# A minibinder against a Thermococcus PIN-domain protein

The starting design is a 92-residue minibinder that rests two helices against its target, a putative nucleic acid-binding protein from Thermococcus that contains a PIN domain. All structures and binding outcomes here are computed predictions, and none comes from an assay.

Target: MDRVMIDSNVILKHLFGEWNISELLALTEPYYNDIVYSEVLYLIIRNETGERPFTLKKKPELVVKSSPALKPALRLFEVLNYSPISEHTLWEAEGLIESYGLLPGDAIILANCIEMGLDALLTWDSDILRLNGEIPKCRITTPAEYLQSL

Starting design: NSEREREKRRVVALMLLVIFLIKNTDDPAKRKKLRSRLYELADYFLSELGDAEGFEFVLEIAKEELGRSSDEEHREVYRELRRRFEEWLRSQ

Modelled complex:
């Protein structure tokens, strides 16, 4: 079974009914890290409340009120494998920012994938997908493309 | 302790997911991959986590979803899970 890093947008598309992740969960060893976790939960809160980040910071009761909407994501993370971020991961991410201009979150996700020796990073983000073939030993593909190759 | 209990819950959830996909997938190639995955998860769960009660719960669900199916391949999957559990019990 391939060990794969699951980017935040793959989880979000599943939760919003745009692309079903069930076959990935069954046919791979799927991983997430702290960045993916944080991005998914934050975007669910934003979507549920319809509020700007500044407003959410000032009105924590809105975050509390939205917390039942997090439950599907939290259940999903329970079936994923956690990929721990180390200090070395952060050093690798810095290099990716410098070499490819990745935003810090994406750089940490990709660096974590590489450092853990995962077989692929699965994402819908074209900015990350363009790096496929540029990063030795790490495939970067869409989830649909990945499943078709099995 | 709490890490091991989380792992038990995770693997139970995965086995139930794979059972559900087997029931609802008509593609023979996908079914074959899903069966192999299910048996791999079952063997891991029994050998590494050793949770008889957790596996009995999975068997109850598999009996209802696959064991009572009109599809012979579904019934065979349920019987194979049961056989692996019975064999593991004898080795304890």
């Amino acid at each position: 079974m391939d060990r794969v890093m699951i980017d935040s947008n793959v989880i979000l598309k599943h939760l919003f009914g745009e692309w079903n992740i069930s076959e990935l969960l069954a046919l791979t060893e799927p991983y997430y890290n702290d960045i993916v976790y944080s991005e998914v939960l934050y975007l669910i809160i934003r979507n549920e409340t319809g509020e700007r980040p500044f407003t959410l910071k000032k009105k924590p009761e809105l975050v509390v009120k939205s917390s039942p909407a997090l439950k599907p994501a939290l259940r999903l993370f329970e079936v994923l494998n956690y990929s721990p971020i180390s200090e070395h991961t952060l050093w690798e991410a810095e290099g990716l920012i410098e070499s490819y201009g990745l935003l810090p979150g994406d750089a940490i996700i990709l660096a974590n994938c590489i450092e853990m020796g995962l077989d692929a990073l699965l994402t819908w983000d074209s900015d990350i997908l363009r790096l496929n073939g540029e990063i030795p030993k790490c495939r970067i593909t869409t989830p649909a493309e990945y499943l078709q190759s099995l | 302790n709490s890490e091991r209990e989380r792992e038990k819950r995770r693997v139970v959830a995965l086995m139930l997911l794979v059972i559900f996909l087997i029931k609802n997938t008509d593609d023979p190639a996908k079914r074959k991959k899903l069966r192999s995955r299910l048996y791999e998860l079952a063997d891991y769960f029994l050998s590494e986590l050793g949770d008889a009660e957790g596996f009995e719960f999975v068997l109850e669900i598999a009996k209802e979803e696959l064991g009572r199916s009109s599809d012979e391949e579904h019934r065979e999957v349920y019987r194979e899970l049961r056989r692996r559990f019975e064999e593991w019990l004898r080795s304890q």

On binder helix 1, Arg10 and Leu14 meet target Val79, and Arg10 also touches target Glu78. Farther along, Leu17, Val18 and Leu21 lie against target Leu25, Ala26 and Ser22, respectively. On helix 2, Lys30 forms a salt bridge with target Glu23, Leu34 covers target Leu27, and Lys33 and Arg37 hydrogen-bond to the target backbone at Leu150 and Ala26, respectively.

Each step tests one binder swap against the baseline, the best design so far.

## Helix 2 and the target's amino-terminal region

Problem 1. Say whether Leu41Arg is predicted to hurt or help binding.

Solution. It helps greatly in the prediction and enters the baseline. Leucine has no stable contact, whereas arginine lies against target Met1 and Ala26 and hydrogen-bonds to the target backbone at Leu25, Ala26 and Thr28. Its long reach and multiple donors probably suit these carbonyl oxygens. Elsewhere, binder Arg10 trades contact with target Glu78 for a salt bridge to Glu29, and binder Arg37 trades its backbone bond for contact with target Leu27.

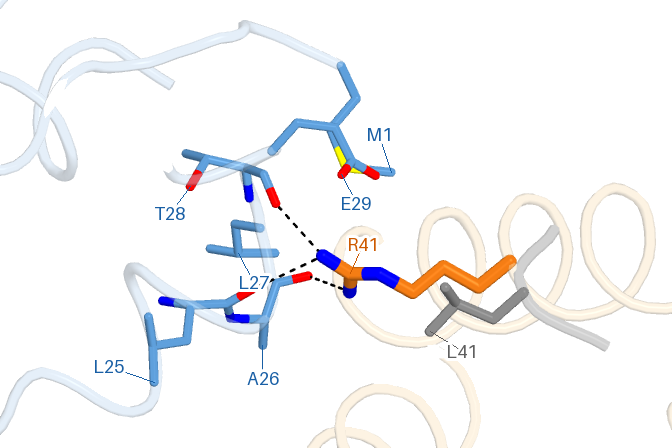
Leu41Arg beside target Met1 and Leu25 through Glu29, with the old side chain gray, the new one orange and target residues blue. Throughout, dashed lines are the polar contacts of just the one model drawn; the description keeps to bonds found in a majority of the models.

Problem 2. Indicate whether Arg37Leu raises, lowers or preserves predicted binding.

Solution. It lowers predicted binding sharply, so Arg37 stays. Arginine rests against target Met1 and Leu27, but with leucine the binder has no reliable placement. Although both partners are hydrophobic, the site may need arginine's length or polar tip.

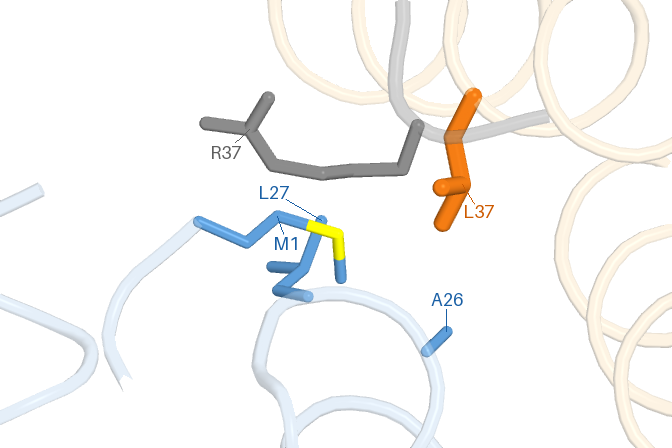
Arg37Leu with target Met1, Ala26 and Leu27.

## Along helix 1

Problem 3. Is modelled binding lower or higher after Val18Ser?

Solution. Neither; modelled binding is essentially the same, and Val18 is kept. Valine sits against target Ala26, which serine only grazes. Binder Glu40 and Arg41 also lose their packing against target Met1 and Ala26, respectively, suggesting that these contacts contribute little.

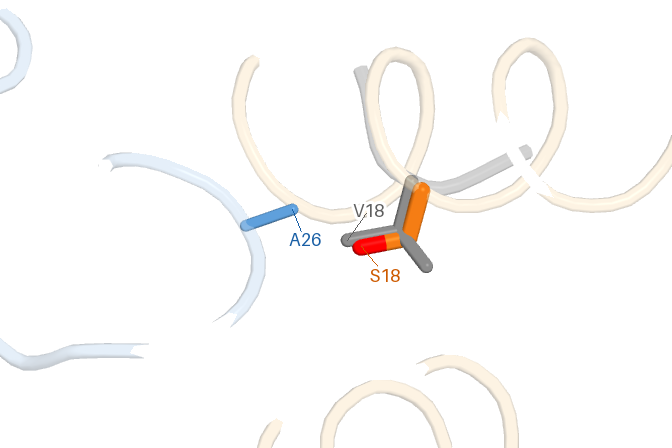
Val18Ser next to target Ala26.

Problem 4. Say whether Arg6Phe is expected to hurt or help binding.

Solution. It is expected to hurt badly and is dropped. Arginine only brushes target Tyr32, Phe77 and Glu78, yet phenylalanine leaves the binder's position uncertain. Such light contacts do not explain so large a loss, though an aromatic ring may be a poor substitute for a positive charge near glutamate.

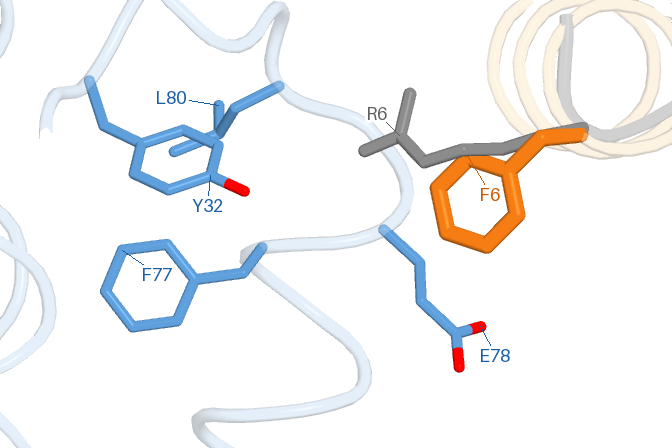
Arg6Phe with target Tyr32, Phe77, Glu78 and Leu80.

Problem 5. Indicate whether Leu17Gln raises, lowers or preserves computed binding.

Solution. It lowers computed binding steeply, and the baseline stands. Leucine nestles against target Ser22 and Leu25, while glutamine yields no dependable model of the complex. Burying a polar amide against a target leucine probably strips it of water without adequate compensation.

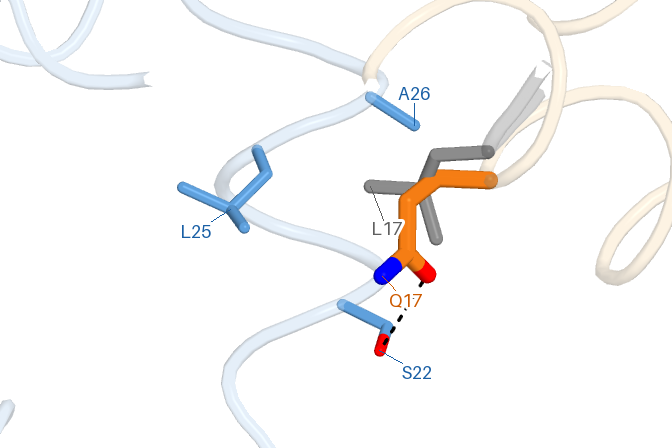
Leu17Gln facing target Ser22, Leu25 and Ala26.

Problem 6. Is predicted binding lower or higher after Ala13Pro?

Solution. Predicted binding is higher, and Pro13 joins the baseline. Alanine scarcely reaches target Val79, whereas proline's ring settles against it. Binder Arg6 gains packing and a backbone hydrogen bond at target Glu78, and binder Arg10 gains contact with target Asn81. Proline usually disrupts helices, but here it may fill a gap or angle the early turns toward the target.

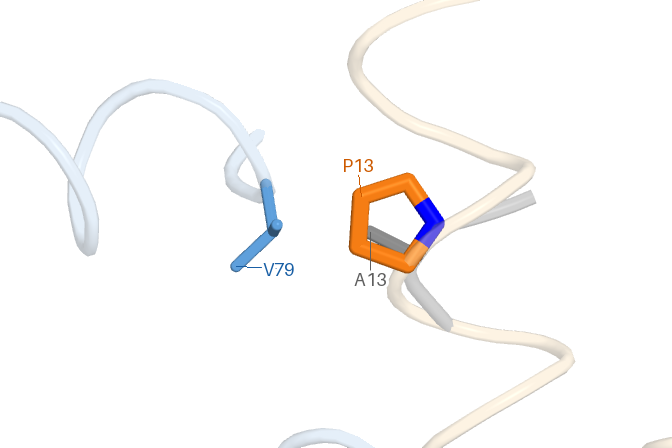
Ala13Pro beside target Val79.

## The flanks of the interface

Problem 7. Say whether Ser36Gly hurts or helps modelled binding.

Solution. It hurts modelled binding, so Ser36 remains. Neither residue holds a contact with the target, so the interface offers no explanation. Glycine's flexibility may destabilize helix 2.

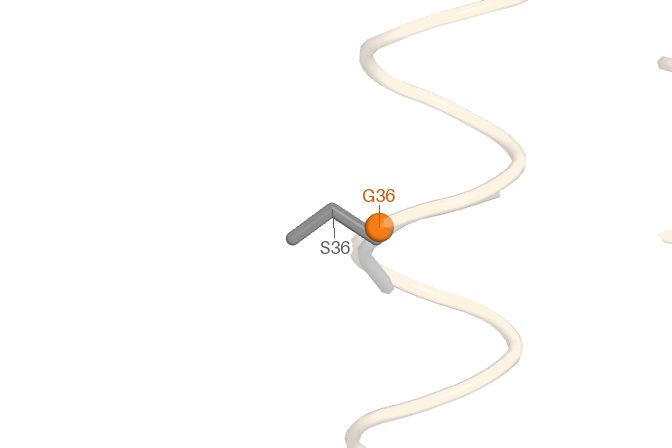
Ser36Gly, with no target residue near enough to draw.

Problem 8. Indicate whether Arg6Gln raises, lowers or preserves expected binding.

Solution. It lowers expected binding greatly and is set aside. In this baseline, arginine leans on target Glu78 and hydrogen-bonds to the target backbone at Phe77, Glu78 and Leu80. Glutamine makes no lasting contact. It can donate hydrogen bonds, but is uncharged and probably too short to span these carbonyls.

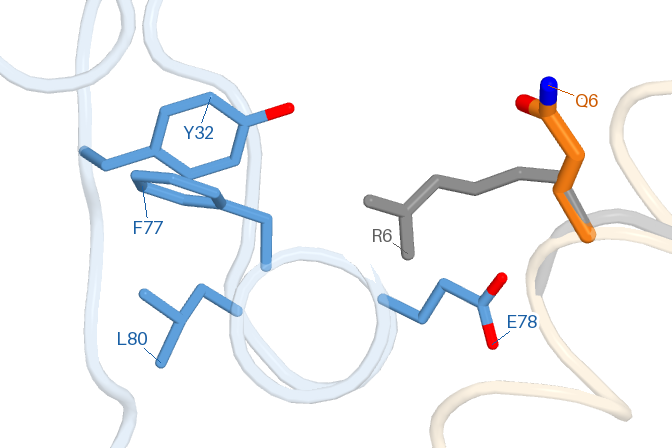
Arg6Gln near target Tyr32, Phe77, Glu78 and Leu80.

Problem 9. Is computed binding lower or higher after Lys33Leu?

Solution. Computed binding is higher, and Leu33 is carried forward. In the baseline, lysine packs against target Leu150 alone. Leucine keeps that contact and adds target Leu27, so its branched hydrocarbon seems a better match for the two target leucines.

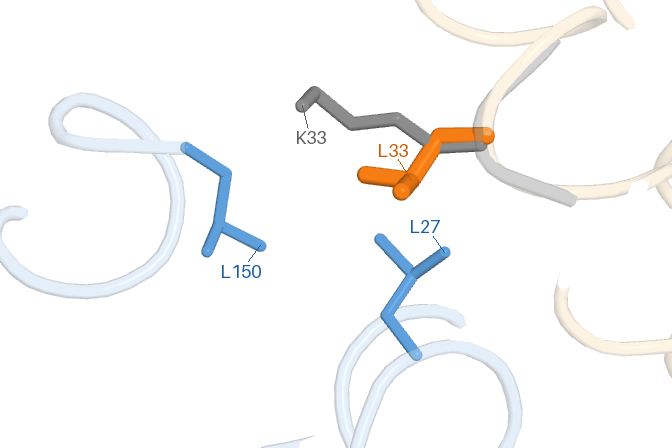
Lys33Leu with target Leu27 and Leu150.

Problem 10. Say whether Arg6Asp is predicted to hurt or help binding.

Solution. It hurts severely in the prediction, and Arg6 stays. Aspartate loses the bonds to the target backbone at Phe77, Glu78 and Leu80. It cannot donate to carbonyls and may be repelled by target Glu78. Binder Arg10 also picks up contact with target Leu80 but loses its salt bridge to target Glu29.

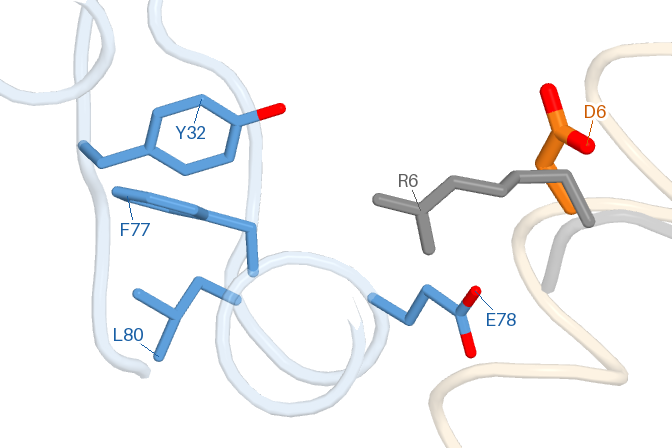
Arg6Asp with target Tyr32, Phe77, Glu78 and Leu80.

Problem 11. Indicate whether Leu33Arg raises, lowers or preserves modelled binding.

Solution. It lowers modelled binding, so the baseline keeps Leu33. Arginine retains target Leu150 but gives up target Leu27, much like the original lysine. Both charged residues trail leucine, which supports a hydrophobic preference here.

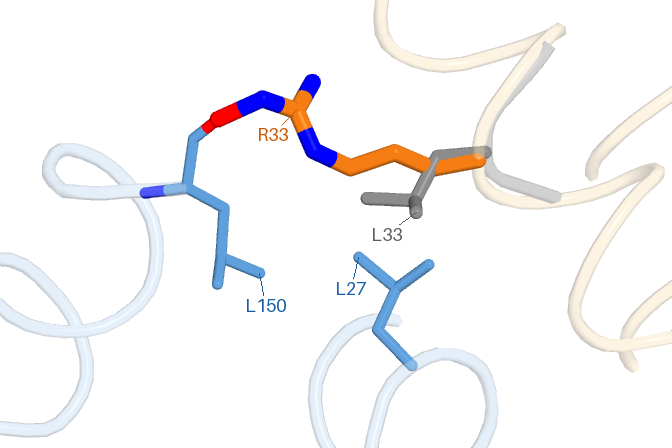
Leu33Arg beside target Leu27 and Leu150.

Problem 12. Is expected binding lower or higher after Pro13Phe?

Solution. Expected binding is lower, and Pro13 is retained. Phenylalanine still meets target Val79, but binder Arg6 loses its backbone bonds to target Phe77 and Glu78, along with its packing against the latter. The larger ring, or the loss of proline's backbone geometry, may displace the start of helix 1.

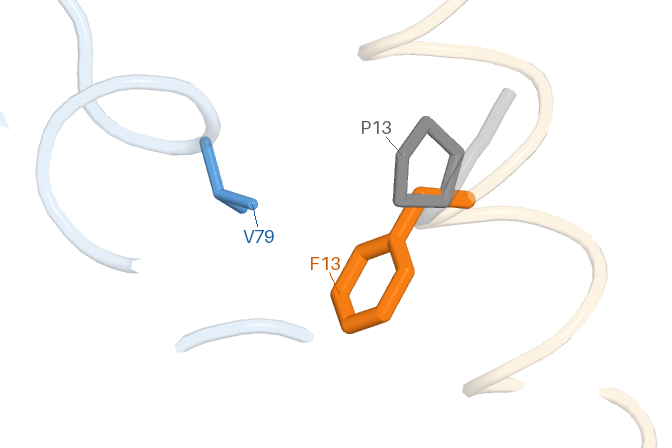
Pro13Phe next to target Val79.

Problem 13. Say whether Arg10Lys hurts or helps computed binding.

Solution. It hurts computed binding greatly and is discarded. Arginine forms a salt bridge with target Glu29 while lying against target Val79 and Asn81. Lysine still touches the valine and hydrogen-bonds to the asparagine, but the bridge is gone. Binder Arg6 also loses its bonds to target Phe77 and Glu78. Charge alone appears insufficient without arginine's reach and forked tip.

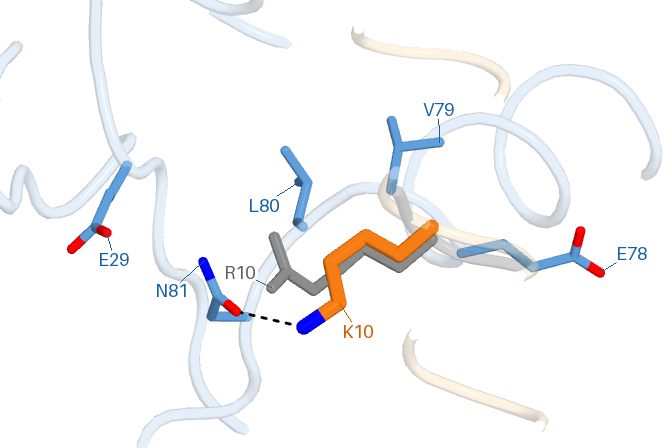
Arg10Lys with target Glu29 and Glu78 through Asn81.

## The binder's tail and the patch around target Glu23

Problem 14. Indicate whether Gln92Asn raises, lowers or preserves predicted binding.

Solution. It roughly preserves predicted binding, and the baseline is unchanged. Neither amide engages the target from the binder's terminal loop, so shortening the side chain presumably matters little.

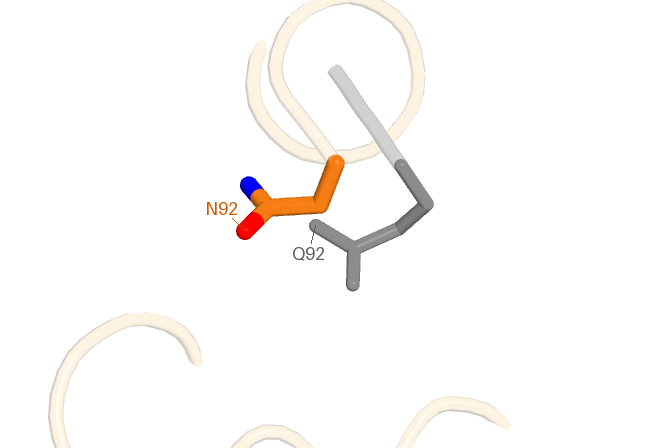
Gln92Asn, with no target residue close enough to show.

Problem 15. Is modelled binding lower or higher after Leu21Trp?

Solution. Modelled binding is lower, so Leu21 stays. In the baseline, this helix 1 leucine rests on target Glu23. Tryptophan spreads over target Ser22, Glu23 and Ala26 and hydrogen-bonds to the serine, but binder Lys30 stops packing against the glutamate. The bulky ring may crowd its neighbors enough to outweigh the added contacts.

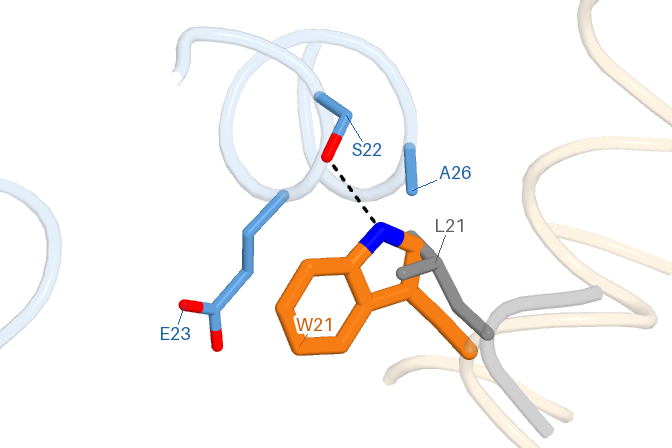
Leu21Trp facing target Ser22, Glu23 and Ala26.

## The whole interface

The best design carries Ala13Pro/Lys33Leu/Leu41Arg. It is predicted to bind far better than the start, and its interface is modelled with confidence.

Final design: NSEREREKRRVVPLMLLVIFLIKNTDDPAKRKLLRSRLYERADYFLSELGDAEGFEFVLEIAKEELGRSSDEEHREVYRELRRRFEEWLRSQ

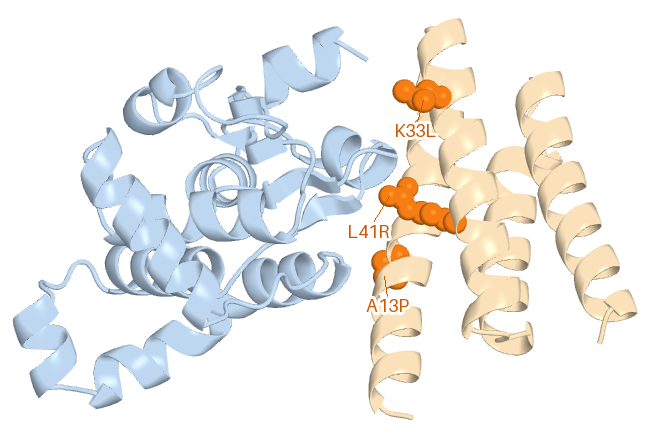
The final complex, with the target pale blue, the binder pale orange and the side chains from Ala13Pro/Lys33Leu/Leu41Arg as orange spheres.

The predictions favor a hydrophobic center flanked by arginines. Binder Arg6 bonds to the target backbone at Phe77, Glu78 and Leu80, binder Arg37 and Arg41 bond to it from Leu25 to Thr28, and binder Arg10 pairs with target Glu29. The nonpolar contacts favor moderately sized side chains: binder Pro13 against target Val79, Leu17 against target Leu25, and Leu33 against target Leu27 and Leu150.

Binder positions 18 and 92 tolerate the swaps tried. The predictions argue against replacing the four arginines (even with lysine at 10), placing polar or charged side chains at 17 or 33, adding large aromatics at 13 or 21, and putting glycine into helix 2 at 36.